The site on this NUDIX domain-containing protein mixes two kinds of chemistry. Hydrophobic side chains from a helix and neighbouring strands lie among charged residues and exposed backbone groups, so a binder has to cover the nonpolar surface without leaving the polar groups short of partners.

Target sequence: MRVLSSGGVIINNNLILLLKKYNGDYVLPKGRIERGESIQEAALREVKEESGITGEIKKYLGKIEYSFINKVRNIRIDKTVHFFLMSTKDTHTKPQSMEGFKTAKFYERDEAIKLMKYSQEREIIRKAIEEYDREKNEEK

Starting nanobody (VHH) sequence: QLQLVESGGGLVQAGGSMRLSCAASRNTFLLAMGWHRQAPGKQRELVAKIDFVGIIYADSVKGRFTISRDNTKNTVYLQMNSLKVEDTAVYYCAAYGGRDTEYYWGQGTQVTVSS

Predicted complex (target, then binder):
């Protein structure tokens, strides 16, 4: 079963937004693409829903792919997640606790990489930092 | 402020073809782009949408309509073939996903398909 999702790496003043789940895992904001939705629309919506952050897309970062077994249905899930680099004007967060997110906070870049649960999302964060630094230099 | 300007509409006989163009006032590379239409007495509906990874078509136009974009000209196109009377509508260009979830809309262009 193929699941398509989209999400974002939000960077503001060199700080990176992470969600912390109640089980202690740190993750990037992301979620399923809905029918009729572009990957950009889904990324912005999920970031807003899960963290309260209103994002502005700056760059496409690529995708990650992974698979797992859904134990309730005993079926294989093949997931693809598209990620965007985003900026924001307001860093006030509102984590979506009913969906399992305990906190939404901005972290120093090295700390964000250390905290991130999943290796593929760590690589997405590294790519986001490279793009953020490049864009920041070009603005001067 | 992003502005979208449609062109290419008009009168065409059923079975004919027409190409719509939508010029954007600035770079839209990071945006999803698309076309919607509104027939008299109906709600506006998605016709086609294009983003980085793919294209979405409404079921009623699949195989007949083709969306494309030229990012160097900040323009999106809708090629409409095998037109039917039920394709008669005002066609609107739209842009999605730049900031927030708000859509940017053009003024619309009339397409009239006569039998």
């Amino acid at each position: 079963m193929r699941v398509l999702s989209s999400g974002g790496v939000i960077i503001n003043n060199n700080l990176i937004l992470l969600l912390k789940k109640y089980n202690g895992d740190y993750v990037l904001p992301k979620g399923r693409i809905e029918r009729g939705e572009s990957i950009q629309e889904a990324a912005l919506r999920e970031v807003k829903e899960e963290s309260g952050i209103t994002g502005e897309i700056k760059k496409y970062l690529g995708k990650i792919e992974y698979s797992f077994i859904n134990k309730v249905r005993n079926i294989r899930i093949d997931k693809t997640v598209h990620f965007f680099l985003m900026s924001t004007k307001d860093t006030h967060t509102k984590p979506q606790s009913m969906e399992g997110f305990k906190t939404a906070k901005f972290y120093e870049r090295d700390e964000a990489i250390k905290l991130m649960k999943y290796s593929q999302e760590r690589e997405i964060i590294r790519k986001a930092i490279e793009e953020y630094d490049r864009e920041k230099n070009e603005e001067k | 402020q992003l502005q979208l300007v449609e062109s290419g509409g008009g009168l065409v006989q059923a079975g004919g073809s027409m190409r719509l163009s939508c010029a954007a006032s600035r770079n839209t590379f990071l945006l999803a782009m698309g076309w919607h239409r509104q027939a008299p007495g109906k709600q506006r509906e998605l016709v086609a949408k294009i983003d980085f990874v793919g294209i979405i078509y409404a079921d009623s136009v699949k195989g007949r309509f083709t969306i494309s974009r030229d990012n160097t000209k900040n323009t999106v196109y809708l090629q409409m073939n095998s037109l039917k009377v039920e394709d008669t509508a005002v066609y609107y260009c739209a842009a999605y996903g730049g900031r927030d979830t708000e859509y940017y809309w053009g003024q619309g262009t009339q397409v009239t398909v006569s039998s």

All complexes here are modelled, and every outcome is computed from those models rather than measured. Numbering runs sequentially along each chain and follows no antibody scheme.

At the start, the binder's CDR2 covers the target around G36, S38, I39, Y60, H82 and F84. CDR1 meets target Q40 and K59, while CDR3 reaches target E41 and the stretch from T54 to I57. Each mutant is built on the best design so far, the incumbent, and compared with it.

## Mutant 1: K49R+G98R

K49R+G98R is a poorer predicted binder than the start, which remains the incumbent. In CDR2, K49 forms a salt bridge with target E41, hydrogen-bonds to the backbone of G36 and rests against S38. In CDR3, G98 pairs its backbone with that of target I57. The mutant cannot be placed reliably on the target, so the arginines' contacts are unknown and neither edit can be blamed alone.

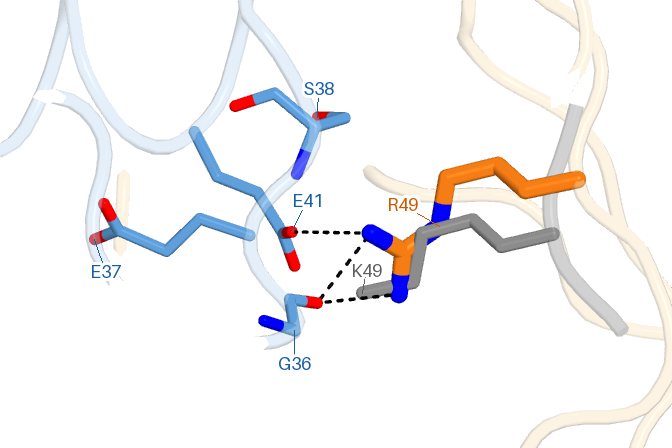
K49R beside target G36, E37, S38 and E41, with the old side chain in gray, the new one in orange and target residues in blue. Only one of the repeated predictions is pictured each time, with dashes for its possible hydrogen bonds; only those that persist from model to model count as bonds in the text.

## Mutant 2: F52L+D100P

F52L+D100P outperforms the start in silico by a wide margin and becomes the incumbent. In CDR2, F52 lies against target I39, Q40, Y60 and F84. Leucine keeps all of these except I39, against which binder D51 now settles. In CDR3, proline retains the aspartate's contact with target T54 and adds L44. Trading a carboxylate for a nonpolar ring near L44 plausibly helps, as may a less bulky residue at 52, but the effects cannot be separated.

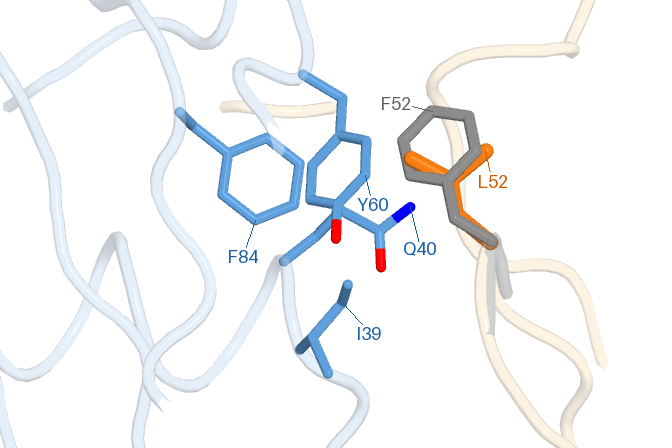
F52L with target I39, Q40, Y60 and F84.

## Mutant 3: L30G+Y96Q

L30G+Y96Q underperforms in silico and is dropped. In CDR1, L30 hydrogen-bonds through its backbone to target Q40 and leans on K58 and K59, whereas glycine only grazes Q40, Y60 and F84. In CDR3, Q96 stays against target E41 and adds hydrogen bonds to it and S38. The backbones of binder A32 and G97 now bond to Q40, while L52 exchanges Q40 and F84 for I39. The new polar contacts apparently do not repay the lost packing.

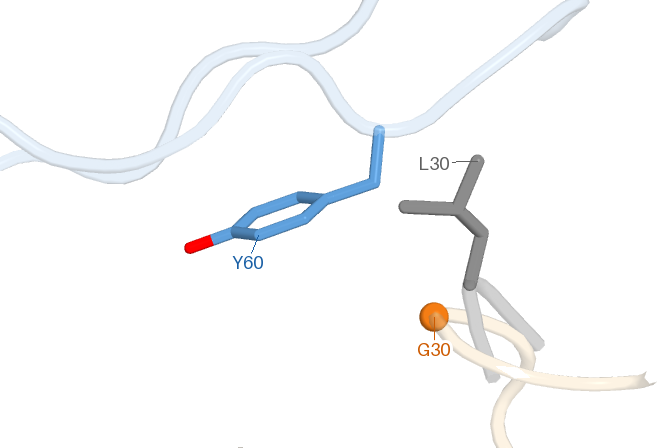
L30G near target Y60, with the old binder laid onto the new pose.

## Mutant 4: Y96L

Y96L alone makes a much poorer predicted binder, and the incumbent stands. Leucine still touches target E41, as tyrosine does, but CDR2 loosens: binder K49, D51 and L52 lose their packing against target S38, I39 and Q40, respectively. The aromatic ring may therefore help to seat the binder as a whole.

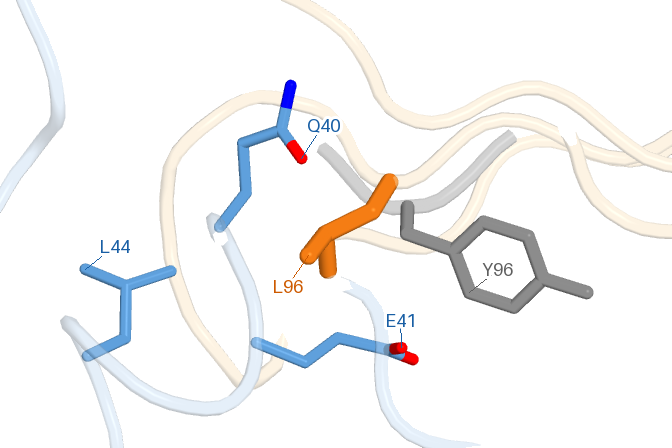
Y96L with target Q40, E41 and L44.

## Mutant 5: I56Y+P100V

I56Y+P100V is a better predicted binder, and both edits carry forward. In CDR2, I56 reaches only target G36, while tyrosine also lies along R35. Framework residue L46 gains contact with G36 as well. V100 merely brushes target L44, T54 and G55, a looser fit than proline's. The contacts suggest that broader coverage of the R35 loop supplies the gain, though no mutant isolates it.

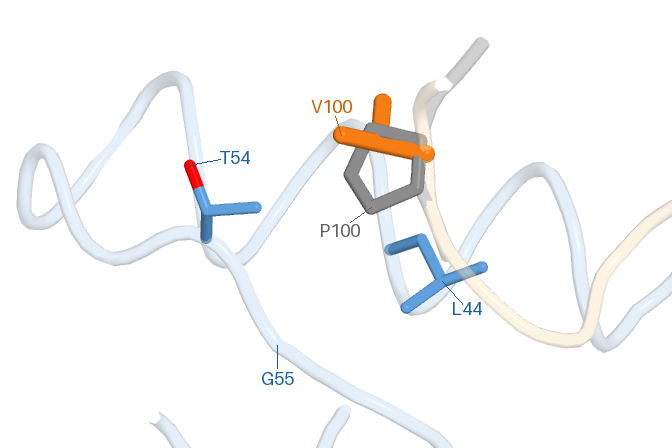
P100V with target L44, T54 and G55.

## Mutant 6: D51T+G97L

With D51T+G97L, the design underperforms badly in silico and is set aside. Binder D51 fits against target S38 and I39 and hydrogen-bonds to the I39 backbone, while G97 in CDR3 skims Q40, E41, L44 and I57. The mutant yields no trustworthy complex. Threonine may fail to replace the carboxylate, leucine may crowd the target helix, or both.

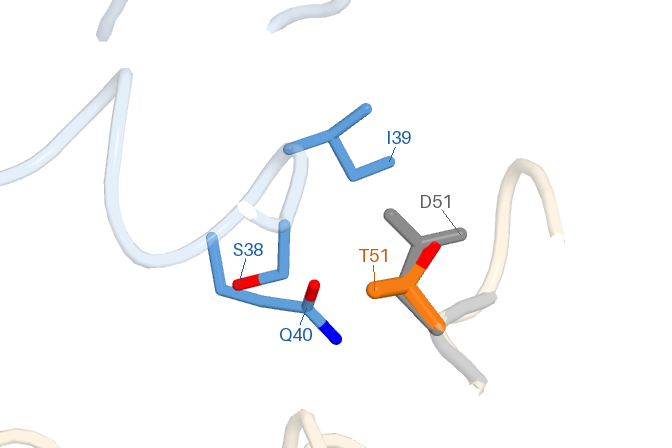
D51T near target S38, I39 and Q40, with the mutant laid onto the earlier design's pose.

## Mutant 7: G98L

G98L outperforms the incumbent in silico and replaces it. The backbone hydrogen bond to target I57 survives, and the new side chain adds packing against that same residue. Elsewhere, binder Y56 gains a hydrogen bond to target R35. The likely benefit is hydrophobic contact added without disturbing the existing backbone pairing.

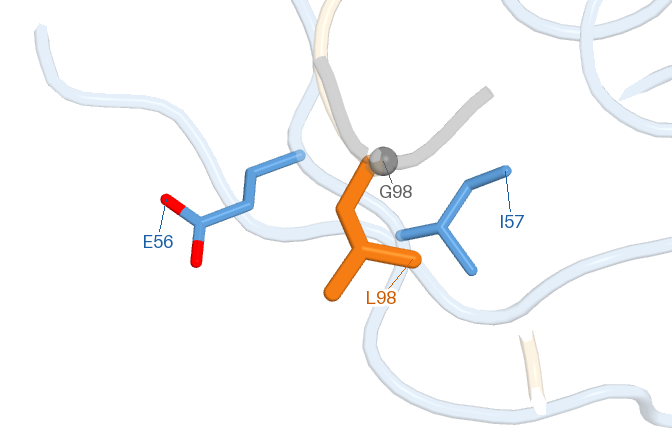
G98L with target E56 and I57.

## Mutant 8: D51S+Y103L

D51S+Y103L gives a poorer predicted binder and is not kept. Serine still meets target S38 but loses I39, including the backbone hydrogen bond. Aspartate suits the exposed amides at the start of a helix, and serine may be too short to reach them here. In CDR3, Y103 has only marginal contact with target E41 by now, and leucine finds no consistent partner. Binder L46 also leaves G36, and Y56 loses its bond to R35. Position 51 is the likelier cause, but the pairing leaves this open.

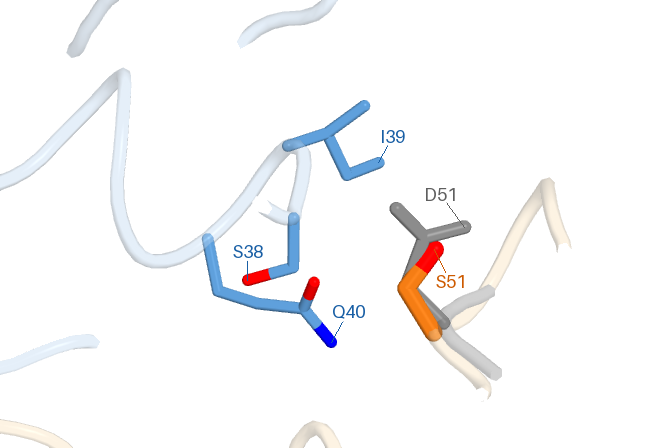
D51S with target S38, I39 and Q40.

## Mutant 9: V53Y+L98Y

V53Y+L98Y is a far poorer predicted binder, so neither edit stays. In the incumbent, V53 of CDR2 nestles against target I39 and H82, and L98 against I57. The mutant's placement is too uncertain to read contacts from. A tyrosine may be too large at either position.

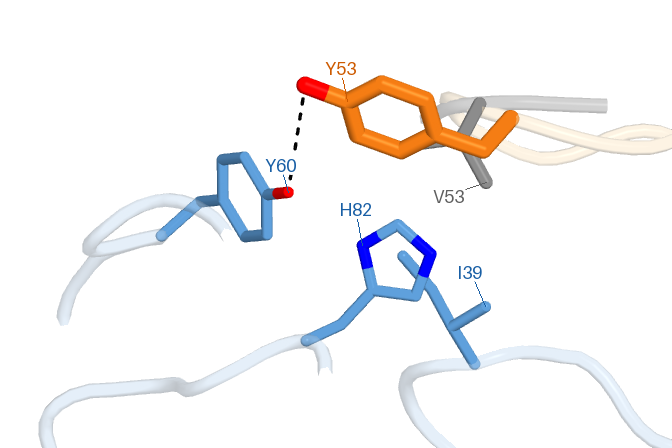
V53Y with target I39, Y60 and H82.

## Mutant 10: L31P+L52Q

In silico, L31P+L52Q underperforms heavily and is discarded. L31 in CDR1 makes only glancing contact with target Q40, whereas L52 covers Q40, Y60 and F84. No dependable binding mode emerges for the mutant. Proline could distort CDR1, and glutamine would bring a polar amide to a largely aromatic patch.

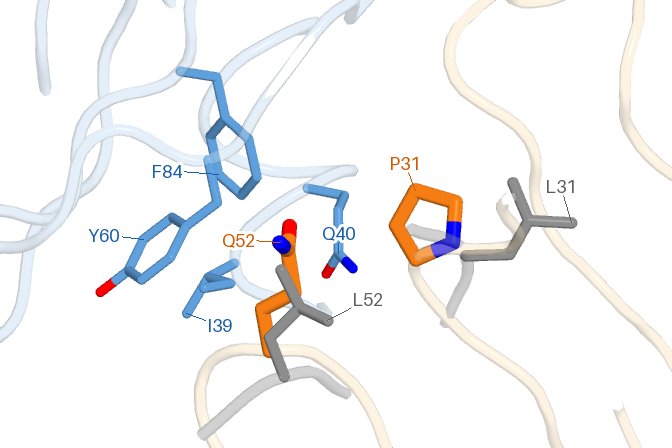
L52Q and L31P near target I39, Q40, Y60 and F84, with the mutant laid onto the earlier design's pose.

## Mutant 11: G97Y

G97Y produces a much poorer predicted binder, and glycine stays. Tyrosine, like glycine, only just reaches target L44, and binder Y56 loses its hydrogen bond to R35. These small changes do not explain so large a drop. CDR3 may need glycine's small size or backbone freedom here.

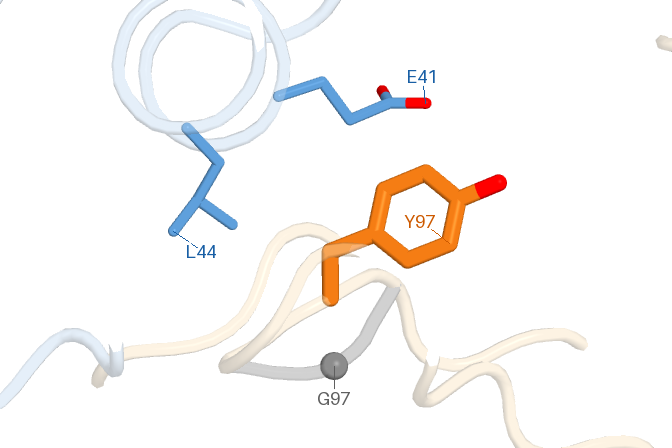
G97Y with target E41 and L44.

## Mutant 12: Y96S

Y96S underperforms the incumbent by a large margin in silico and is rejected. Y96 lies against target E41, and with serine in its place the model finds no convincing complex. A hydroxyl on a short side chain seems no substitute for the broad ring.

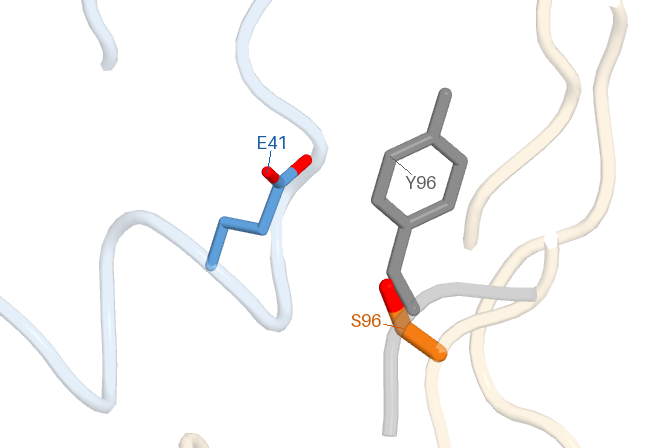
Y96S near target E41, with the mutant laid onto the earlier design's pose.

## Mutant 13: L52V

L52V is a poorer predicted binder, so leucine is retained. Valine keeps target Q40, Y60 and F84 and even adds I39, but binder Y56 loses both its packing and its hydrogen bond with R35. The shorter, beta-branched side chain may shift how CDR2 sits. Touching more residues locally does not guarantee a better interface overall.

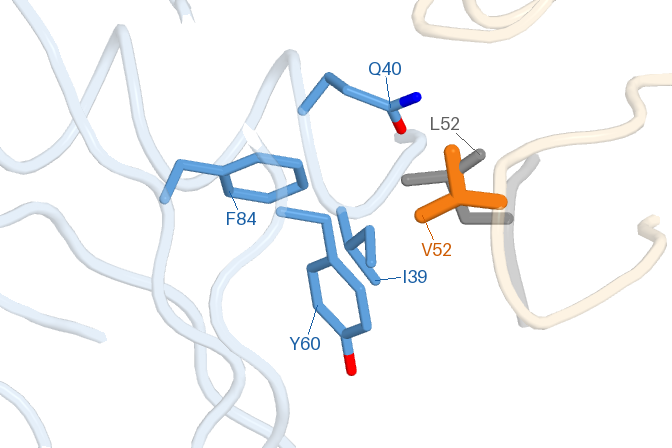
L52V with target I39, Q40, Y60 and F84.

## Mutant 14: Y96T+R99T

Y96T+R99T underperforms severely in silico, leaving the incumbent unchanged. T96 still touches target E41, and T99 still touches target E56. However, the salt bridge from R99 to E56 disappears, as does the bond from binder Y56 to R35. Any relief from removing a positive charge near target K89 appears insufficient. Since replacing Y96 alone is already very costly, the salt bridge's worth remains unclear.

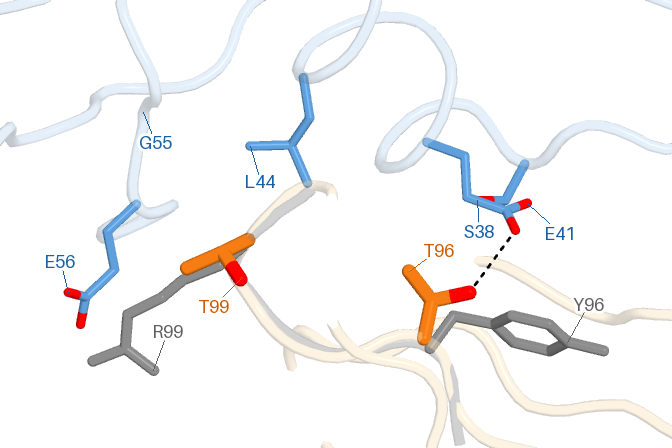
R99T and Y96T with target S38, E41, L44, G55 and E56.

## Mutant 15: L30W

L30W is a far poorer predicted binder and is not adopted. Tryptophan preserves the backbone hydrogen bond to target Q40 and the contact with K59, and extends to Y60. Meanwhile binder L52, which also uses Y60, loses Q40. The indole may crowd its neighbour, although the contacts only partly account for the size of the loss.

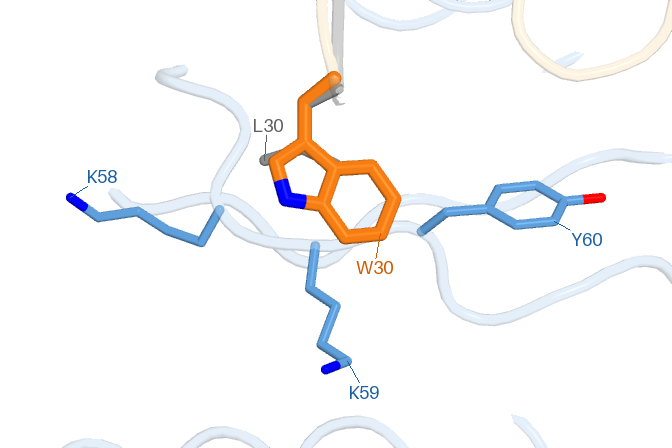
L30W with target K58, K59 and Y60.

## The top-ranked design

The best of the series is mutant 7, which carries F52L+I56Y+G98L+D100V relative to the start and is a far better predicted binder, with a confidently modelled interface.

Final sequence: QLQLVESGGGLVQAGGSMRLSCAASRNTFLLAMGWHRQAPGKQRELVAKIDLVGIYYADSVKGRFTISRDNTKNTVYLQMNSLKVEDTAVYYCAAYGLRVTEYYWGQGTQVTVSS

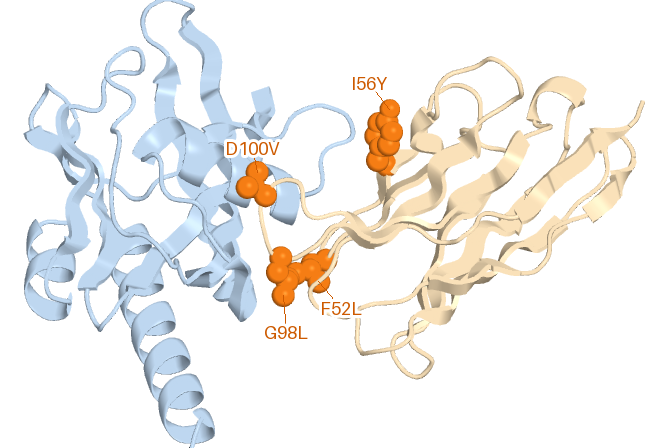
The whole final complex, with the target in pale blue, the binder in pale orange and side chains that differ from the start as orange spheres.

## What this target wants

In CDR2, the predictions favor polar anchors beside moderately sized hydrophobic residues. Binder K49 pairs with target E41 and the G36 backbone, D51 bonds to the I39 backbone, and V53 fits against I39 and H82, although these positions are only ever edited alongside others. Leucine at 52 suits the Y60 and F84 patch better than valine. Tyrosine at 56 covers target R35, which also forms a salt bridge with framework D59.

In CDR3, the models favor tyrosine at 96 against target E41, glycine at 97, and leucine at 98 with its backbone paired to target I57. Single edits support each of these choices, as well as leucine over tryptophan at 30 in CDR1. Arginine at 99, facing target E56, and a nonpolar residue at 100 belong to the best design, but their individual value is less certain.

The predictions argue against shrinking Y96, putting large aromatics at 30 or 97 and, more tentatively, putting them at 53 or 98 or removing the carboxylate at 51. They favor added contact that leaves the rest of the interface seated as it was.